The target was Fur-regulated basic protein A.

Target sequence: MTNDELITELGSEAVLNYERNTALFYLLMEKGIITQEEFDEKFKKIHEHFDEHLKGIFGDEIDSE

Starting minibinder sequence: MSLVEKVKTLIKELKEAKKYVESEIDEVGSAEARKELYAFVSIDMNTMIRGARRLLKGAENPKANPDDEKAVKLGMRIIKKQLTQ

Backbone model:
Amino acid sequence: MTNDELITELGSEAVLNYERNTALFYLLMEKGIITQEEFDEKFKKIHEHFDEHLKGIFGDEIDSE
Amino acid sequence: MSLVEKVKTLIKELKEAKKYVESEIDEVGSAEARKELYAFVSIDMNTMIRGARRLLKGAENPKANPDDEKAVKLGMRIIKKQLTQ
């Protein structure tokens, strides 16, 4: 697999992940299985966990152009 | 930290992140929601781990190529975006 193909695949998966997340979220809410408040609370907790554990990986060199 | 070390650490942290998210899913009260969330997490996290392993091959390439380094860094930024969406 070439580097261009790898980057295209990763970008496509990011878009698909977003679409799947959105569809799943709305279906669970429509069925009354979760609330917006429950989702927001869990998302915040998970986001803070990732932020704490990943800071060293993505610093200036990776995040900048 | 070298680019190779950063990608290796990313793979380790992705595996740990999957376990952490699964532990948070365990606390969801609805069994139907847990089942769907587990399936989704498995697809997304395994895709990111596979991508990171491919980035590692690029970072460890014994033939130095500046375009490969740029591609690995871009790939890491894409994975970061998936993690923080």

Nothing was measured experimentally; all structures and effects on binding were predicted computationally.

## Step 1: E13→D

Binder E13, in helix 1, was shortened to aspartate. Its contacts were unknown because the starting design could not be placed reliably on the target. Introduced into the binder, E13→D gave a lower predicted affinity. The variant's placement was also uncertain, leaving the loss unexplained, and the starting design remained the parent.

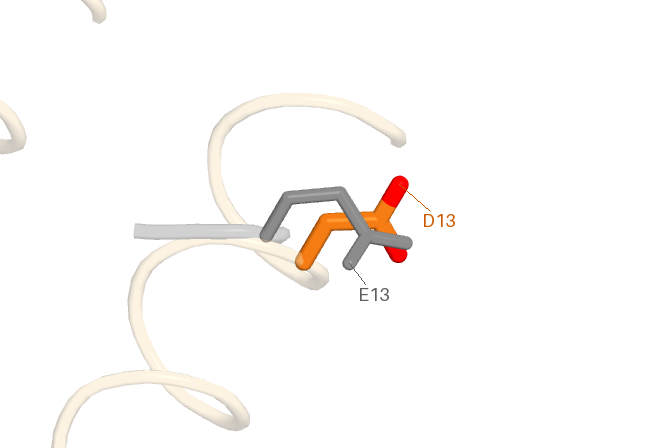
E13→D, with the old binder superimposed on the new pose, the old side chain gray and the new orange; target residues, otherwise blue, are too distant to appear. In every panel, a dashed line is a polar contact in that particular model; some don't hold up in repeat predictions, and the text doesn't count them.

## Step 2: R54→Y

Tyrosine replaced binder R54, a helix 2 residue with no assignable partners. Taken on its own, R54→Y was predicted to disfavor binding. No dependable pose emerged to explain why, and the substitution was dropped.

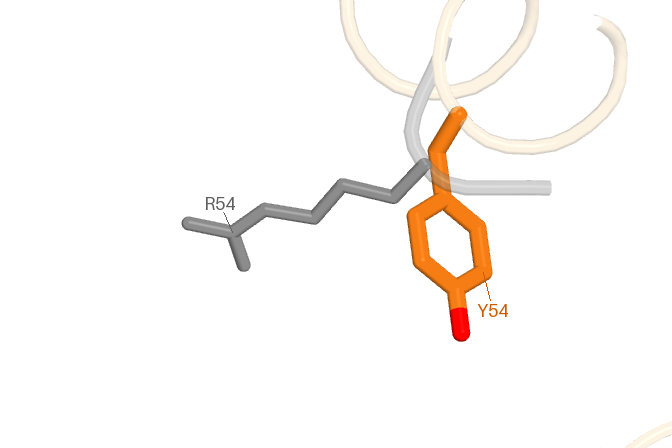
R54→Y, with the old binder overlaid on the new pose and no target residue within range.

## Step 3: A17→I and Q82→Y

Binder A17 in helix 1 and Q82 in helix 3, whose contacts were undetermined, both received larger side chains. Evaluated against the target, the variant showed a loss in predicted affinity. Its pose was unreliable and neither substitution could be singled out, so the parent stood.

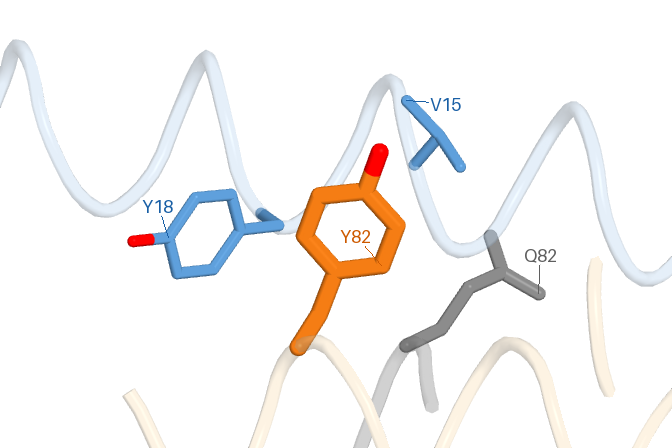
Q82→Y near target V15 and Y18, with the old binder overlaid on the new pose.

## Step 4: Y20→T

Binder Y20, in helix 1 and without established contacts, became threonine. Once introduced, Y20→T compromised the computed affinity. The modelled complex was too uncertain to suggest a cause, and Y20 was retained.

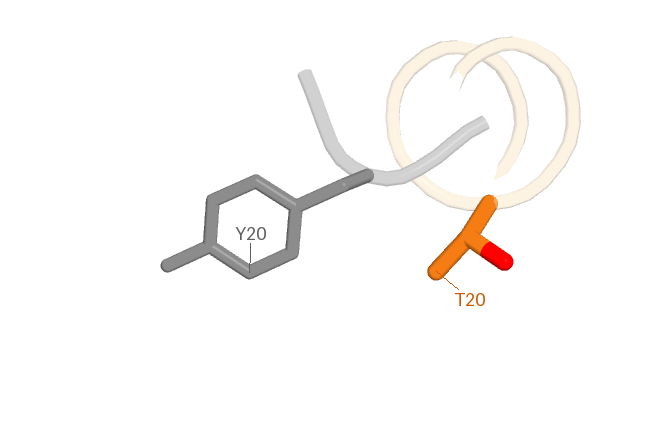
Y20→T, with the old binder overlaid on the new pose and no target residue near enough to draw.

## Step 5: E24→H

Histidine replaced binder E24 in helix 1, whose partners were likewise unresolved. By itself, E24→H appeared to disfavor modelled binding. No trustworthy contacts accounted for this, and the parent was unchanged.

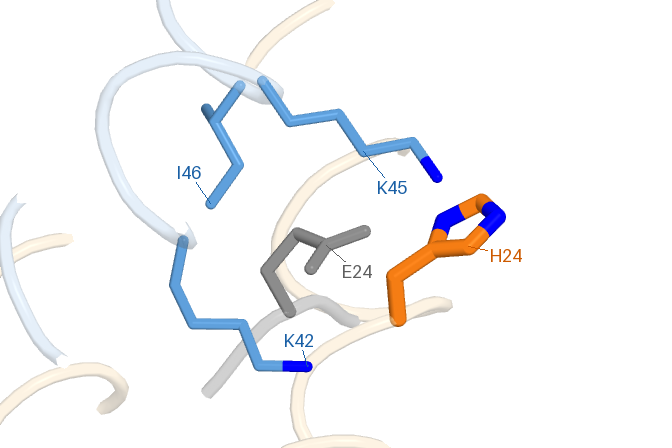
E24→H with target K42, K45 and I46.

## Step 6: F40→N

Binder F40, in helix 2 and without defined contacts, became asparagine. Assessed against the target, this variant showed a large gain in predicted affinity and became the parent. The binder now adopted a credible pose, in which N40 hydrogen-bonded to target R20 and N21 and rested against L24. A small amide probably suited this polar patch better than a bulky ring unable to form those bonds.

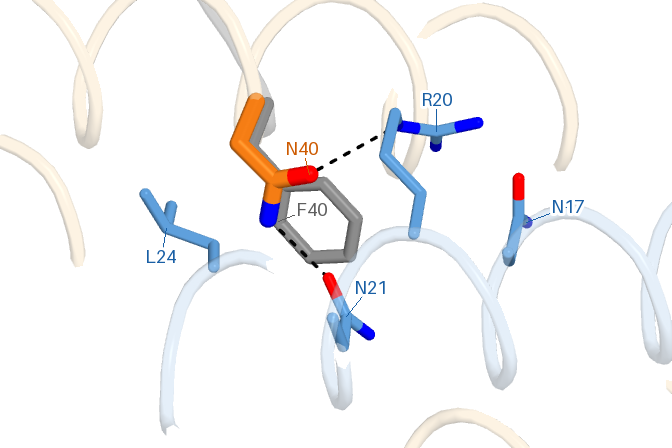
F40→N with target N17, R20, N21 and L24.

## Step 7: E24→D and A33→V

Binder E24, which lay against target K42, K45 and I46 and formed salt bridges with the lysines, became aspartate. Binder A33 in helix 2, which grazed target L28 and I33, became valine. Introduced together, the substitutions severely compromised predicted affinity and were discarded. The pose was no longer reliable. Aspartate may have fallen short of the lysines, or valine may have crowded its neighbors.

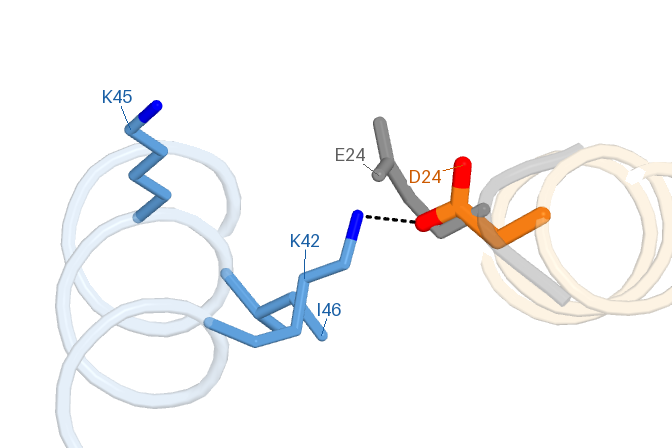
E24→D with target K42, K45 and I46.

## Step 8: L37→I

Binder L37, which met target L28 from helix 2, was changed to its isomer. Taken alone, L37→I was predicted to disfavor binding strongly, and leucine was kept. The variant had no well-defined placement. Branching closer to the backbone may have spoiled the fit against target L28 or weakened the helix.

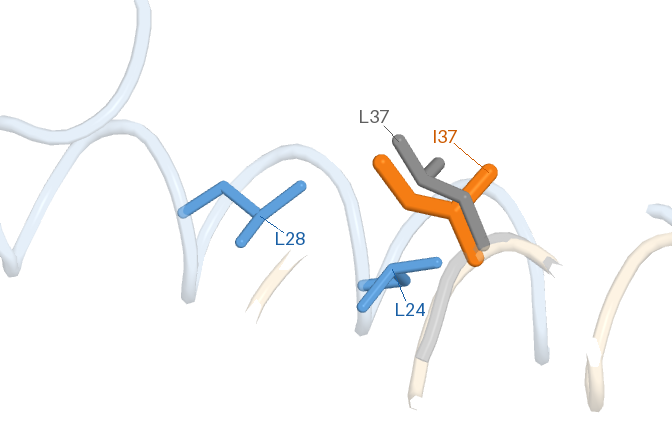
L37→I with target L24 and L28.

## Step 9: D44→T and L74→R

Threonine replaced binder D44 in helix 2, which touched target N17, paired with the charge of R20 and hydrogen-bonded to N21. Arginine replaced binder L74 in helix 3, which contacted target I7. Against the target, the variant showed a gain in computed affinity and became the parent.

T44 still touched target N17 and hydrogen-bonded to R20 and N21, while R74 stayed against target I7. Binder N40 lost its hydrogen bond to target R20. These contacts did not explain the gain, and neither substitution was tested alone.

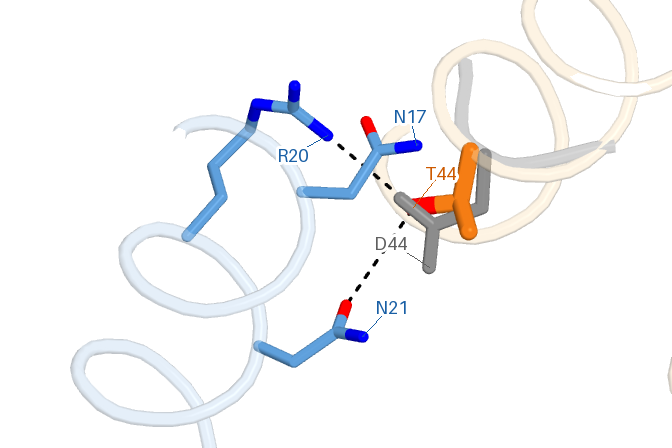
D44→T with target N17, R20 and N21.

## Step 10: K73→H and I78→D

In binder helix 3, histidine replaced K73, which formed a salt bridge with target E61 and touched I62, and aspartate replaced I78, which lay against target L10. Placed in the binder, the pair sharply reduced predicted affinity and was rejected. No reliable pose remained. A charge beside the nonpolar target L10 was a plausible cause, as was removal of the salt bridge.

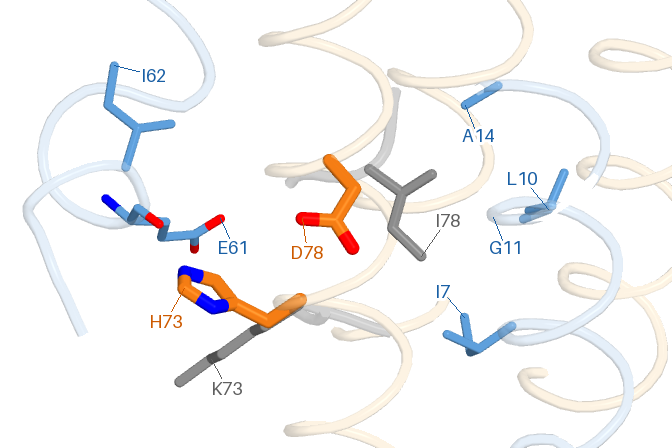
I78→D and K73→H with target I7, L10, G11, A14, E61 and I62.

## Step 11: K80→L

Binder K80 in helix 3, which contacted target F58 and formed a salt bridge with D63, became leucine. On its own, K80→L appeared to favor modelled binding, and it was carried forward. L80 nestled against target L54, F58 and I62, suggesting that covering this hydrophobic patch was worth more than the salt bridge.

Contacts along helix 1 also shifted. Binder T9 moved from target I57 to F58, and binder K6 left target I62. Binder E13 reached target F58 and exchanged packing against H53 for a hydrogen bond.

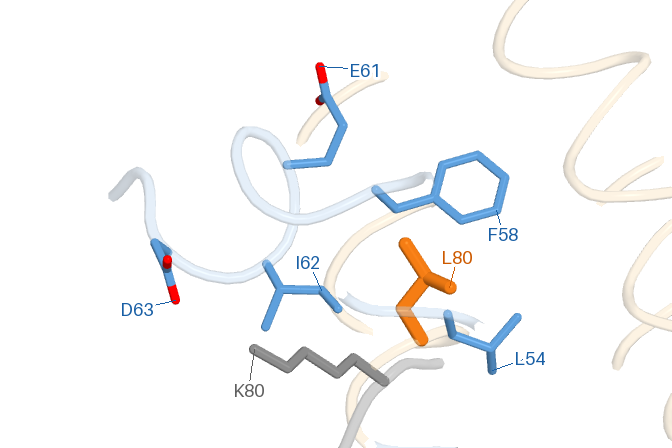
K80→L with target L54, F58, E61, I62 and D63.

## Step 12: V21→L and T44→D

Binder V21 in helix 1, which touched target F50, became leucine. Binder T44, then contacting target N17 and hydrogen-bonded to R20, reverted to aspartate. Evaluated against the target, the variant gained predicted affinity and became the parent.

L21 reached target I46 as well as F50, and D44 regained the salt bridge to target R20 and the hydrogen bond to N21. Binder E27 acquired a salt bridge to target K45, while binder E32 lost its own to target K31. Broader nonpolar packing, restored charge pairing or both could have contributed.

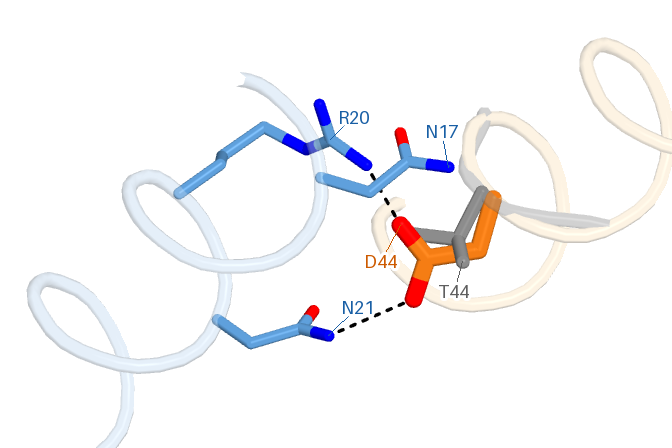
T44→D with target N17, R20 and N21.

## Step 13: L55→P

Proline replaced binder L55, which sat against target L6 and L10 from helix 2. Introduced into the parent, L55→P gave a much lower computed affinity and was not kept. The pose became uncertain, probably because proline, lacking a backbone amide hydrogen, disrupted the helix while also removing leucine's packing.

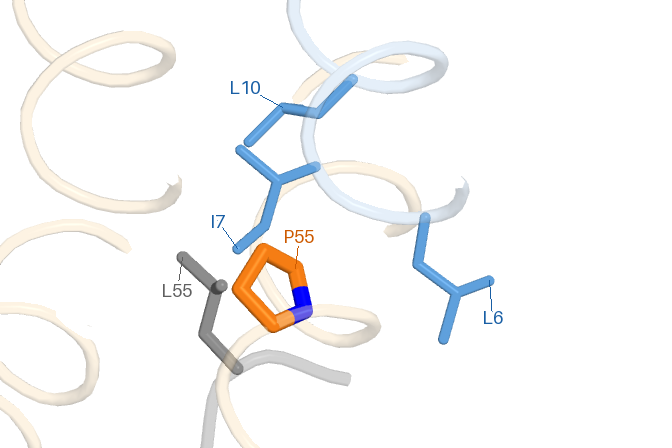
L55→P with target L6, I7 and L10.

## Step 14: E32→A and R54→K

In binder helix 2, alanine replaced E32, which touched target I33, and lysine replaced R54, which contacted target L6 and formed a salt bridge with E9. Taken together, the substitutions appeared roughly neutral for predicted binding, so the parent stood. A32 made no persistent contact, K54 reproduced the arginine's interactions, and binder I78 additionally reached target I7. Either positive side chain seemed to serve, and E32 probably contributed little.

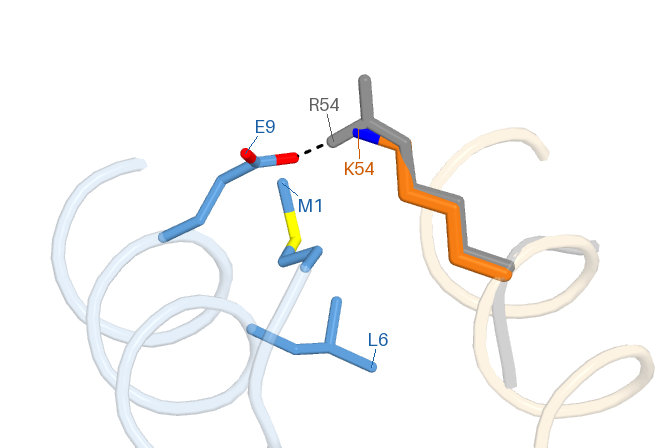
R54→K with target M1, L6 and E9.

## Step 15: L21→V and N40→D

Binder L21, which contacted target I46 and F50, returned to valine. Binder N40, hydrogen-bonded to target R20 and N21 and resting on L24, became aspartate. Assessed against the target, the variant lost predicted affinity and was set aside.

V21 touched only target F50. D40 stayed against target L24 but traded the hydrogen bonds for a salt bridge to R20. Binder E32 regained its pairing with target K31, and binder E27 lost that with target K45. Reduced packing or the missing bond to target N21 may have been responsible.

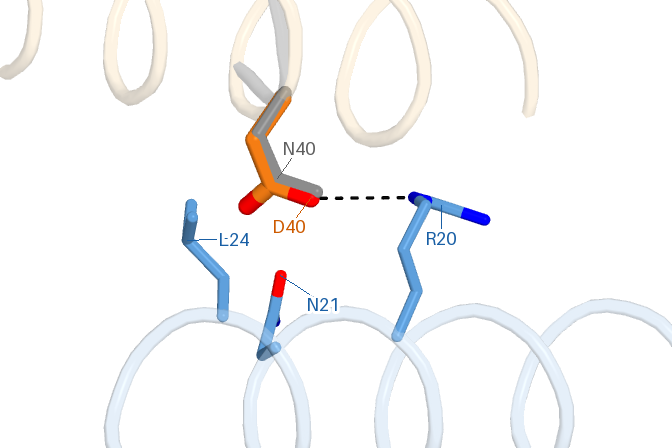
N40→D with target R20, N21 and L24.

## Step 16: Y20→T

Threonine again replaced binder Y20, which in this parent lay across target I46, H49 and F50. Introduced here, Y20→T compromised modelled affinity and was dropped. T20 reached only target F50, and binder E24 and E27 lost some of their contacts with target K42 and K45. New contacts elsewhere, from binder E32, R77 and T84, apparently did not make up for the ring's broad surface.

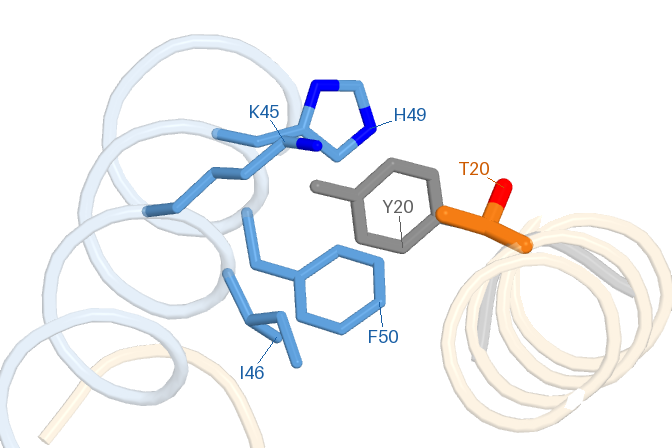
Y20→T with target K45, I46, H49 and F50.

## Step 17: K81→N

Binder K81 in helix 3, which only brushed target I62 and E65, became asparagine. In isolation, K81→N left predicted binding about the same, and the parent was retained. N81 had no lasting target contact, while binder E32 paired with target K31. Position 81 was probably peripheral.

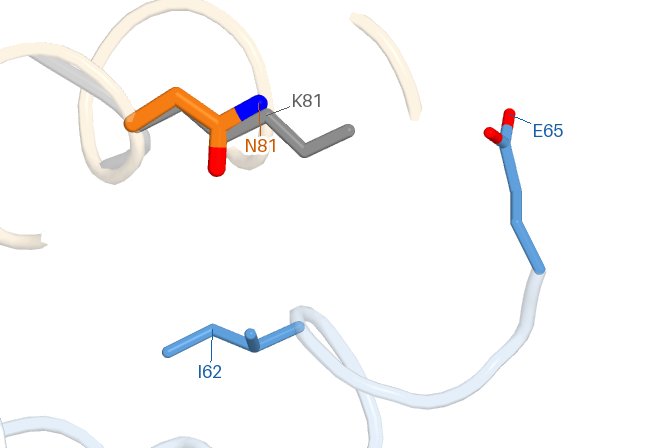
K81→N with target I62 and E65.

## Final design and interface preferences

The variant from step 12 ranked best, with a confidently modelled interface and far better predicted binding than the start. It carried V21→L, F40→N, L74→R and K80→L.

Final sequence: MSLVEKVKTLIKELKEAKKYLESEIDEVGSAEARKELYANVSIDMNTMIRGARRLLKGAENPKANPDDEKAVKRGMRIILKQLTQ

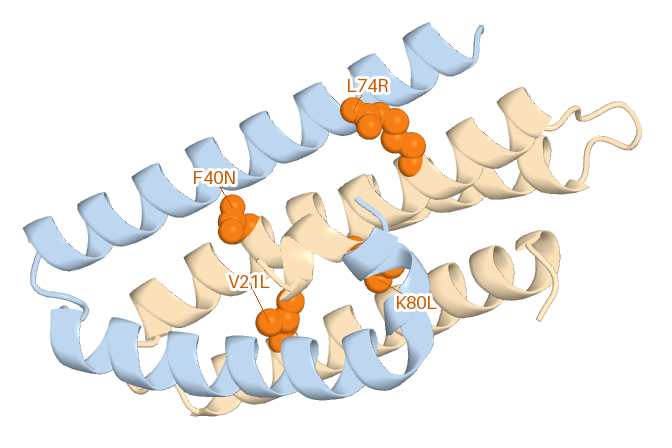
The final complex, with the target pale blue, the binder pale orange and side chains that differ from the start as orange spheres.

The predictions favored small polar side chains facing target R20 and N21, and nonpolar packing against target L54, F58 and I62. Binder N40 and L80 gave the clearest evidence, each having been introduced alone. Single substitutions also supported keeping an aromatic ring at binder position 20, against target I46, H49 and F50, and leucines at binder positions 37 and 55, against target L28 and the L6/L10 patch respectively.

Less direct evidence favored binder L21 and I78 for packing, E24 opposite target K42 and K45, D44 opposite target R20, and a positive residue at binder position 54 opposite target E9. Binder positions 32 and 81 appeared tolerant. Within the binder, the predictions argued against phenylalanine at 40, threonine at 20, isoleucine at 37, proline at 55 and, more tentatively, a shorter acid at 24 or a negative charge at 78.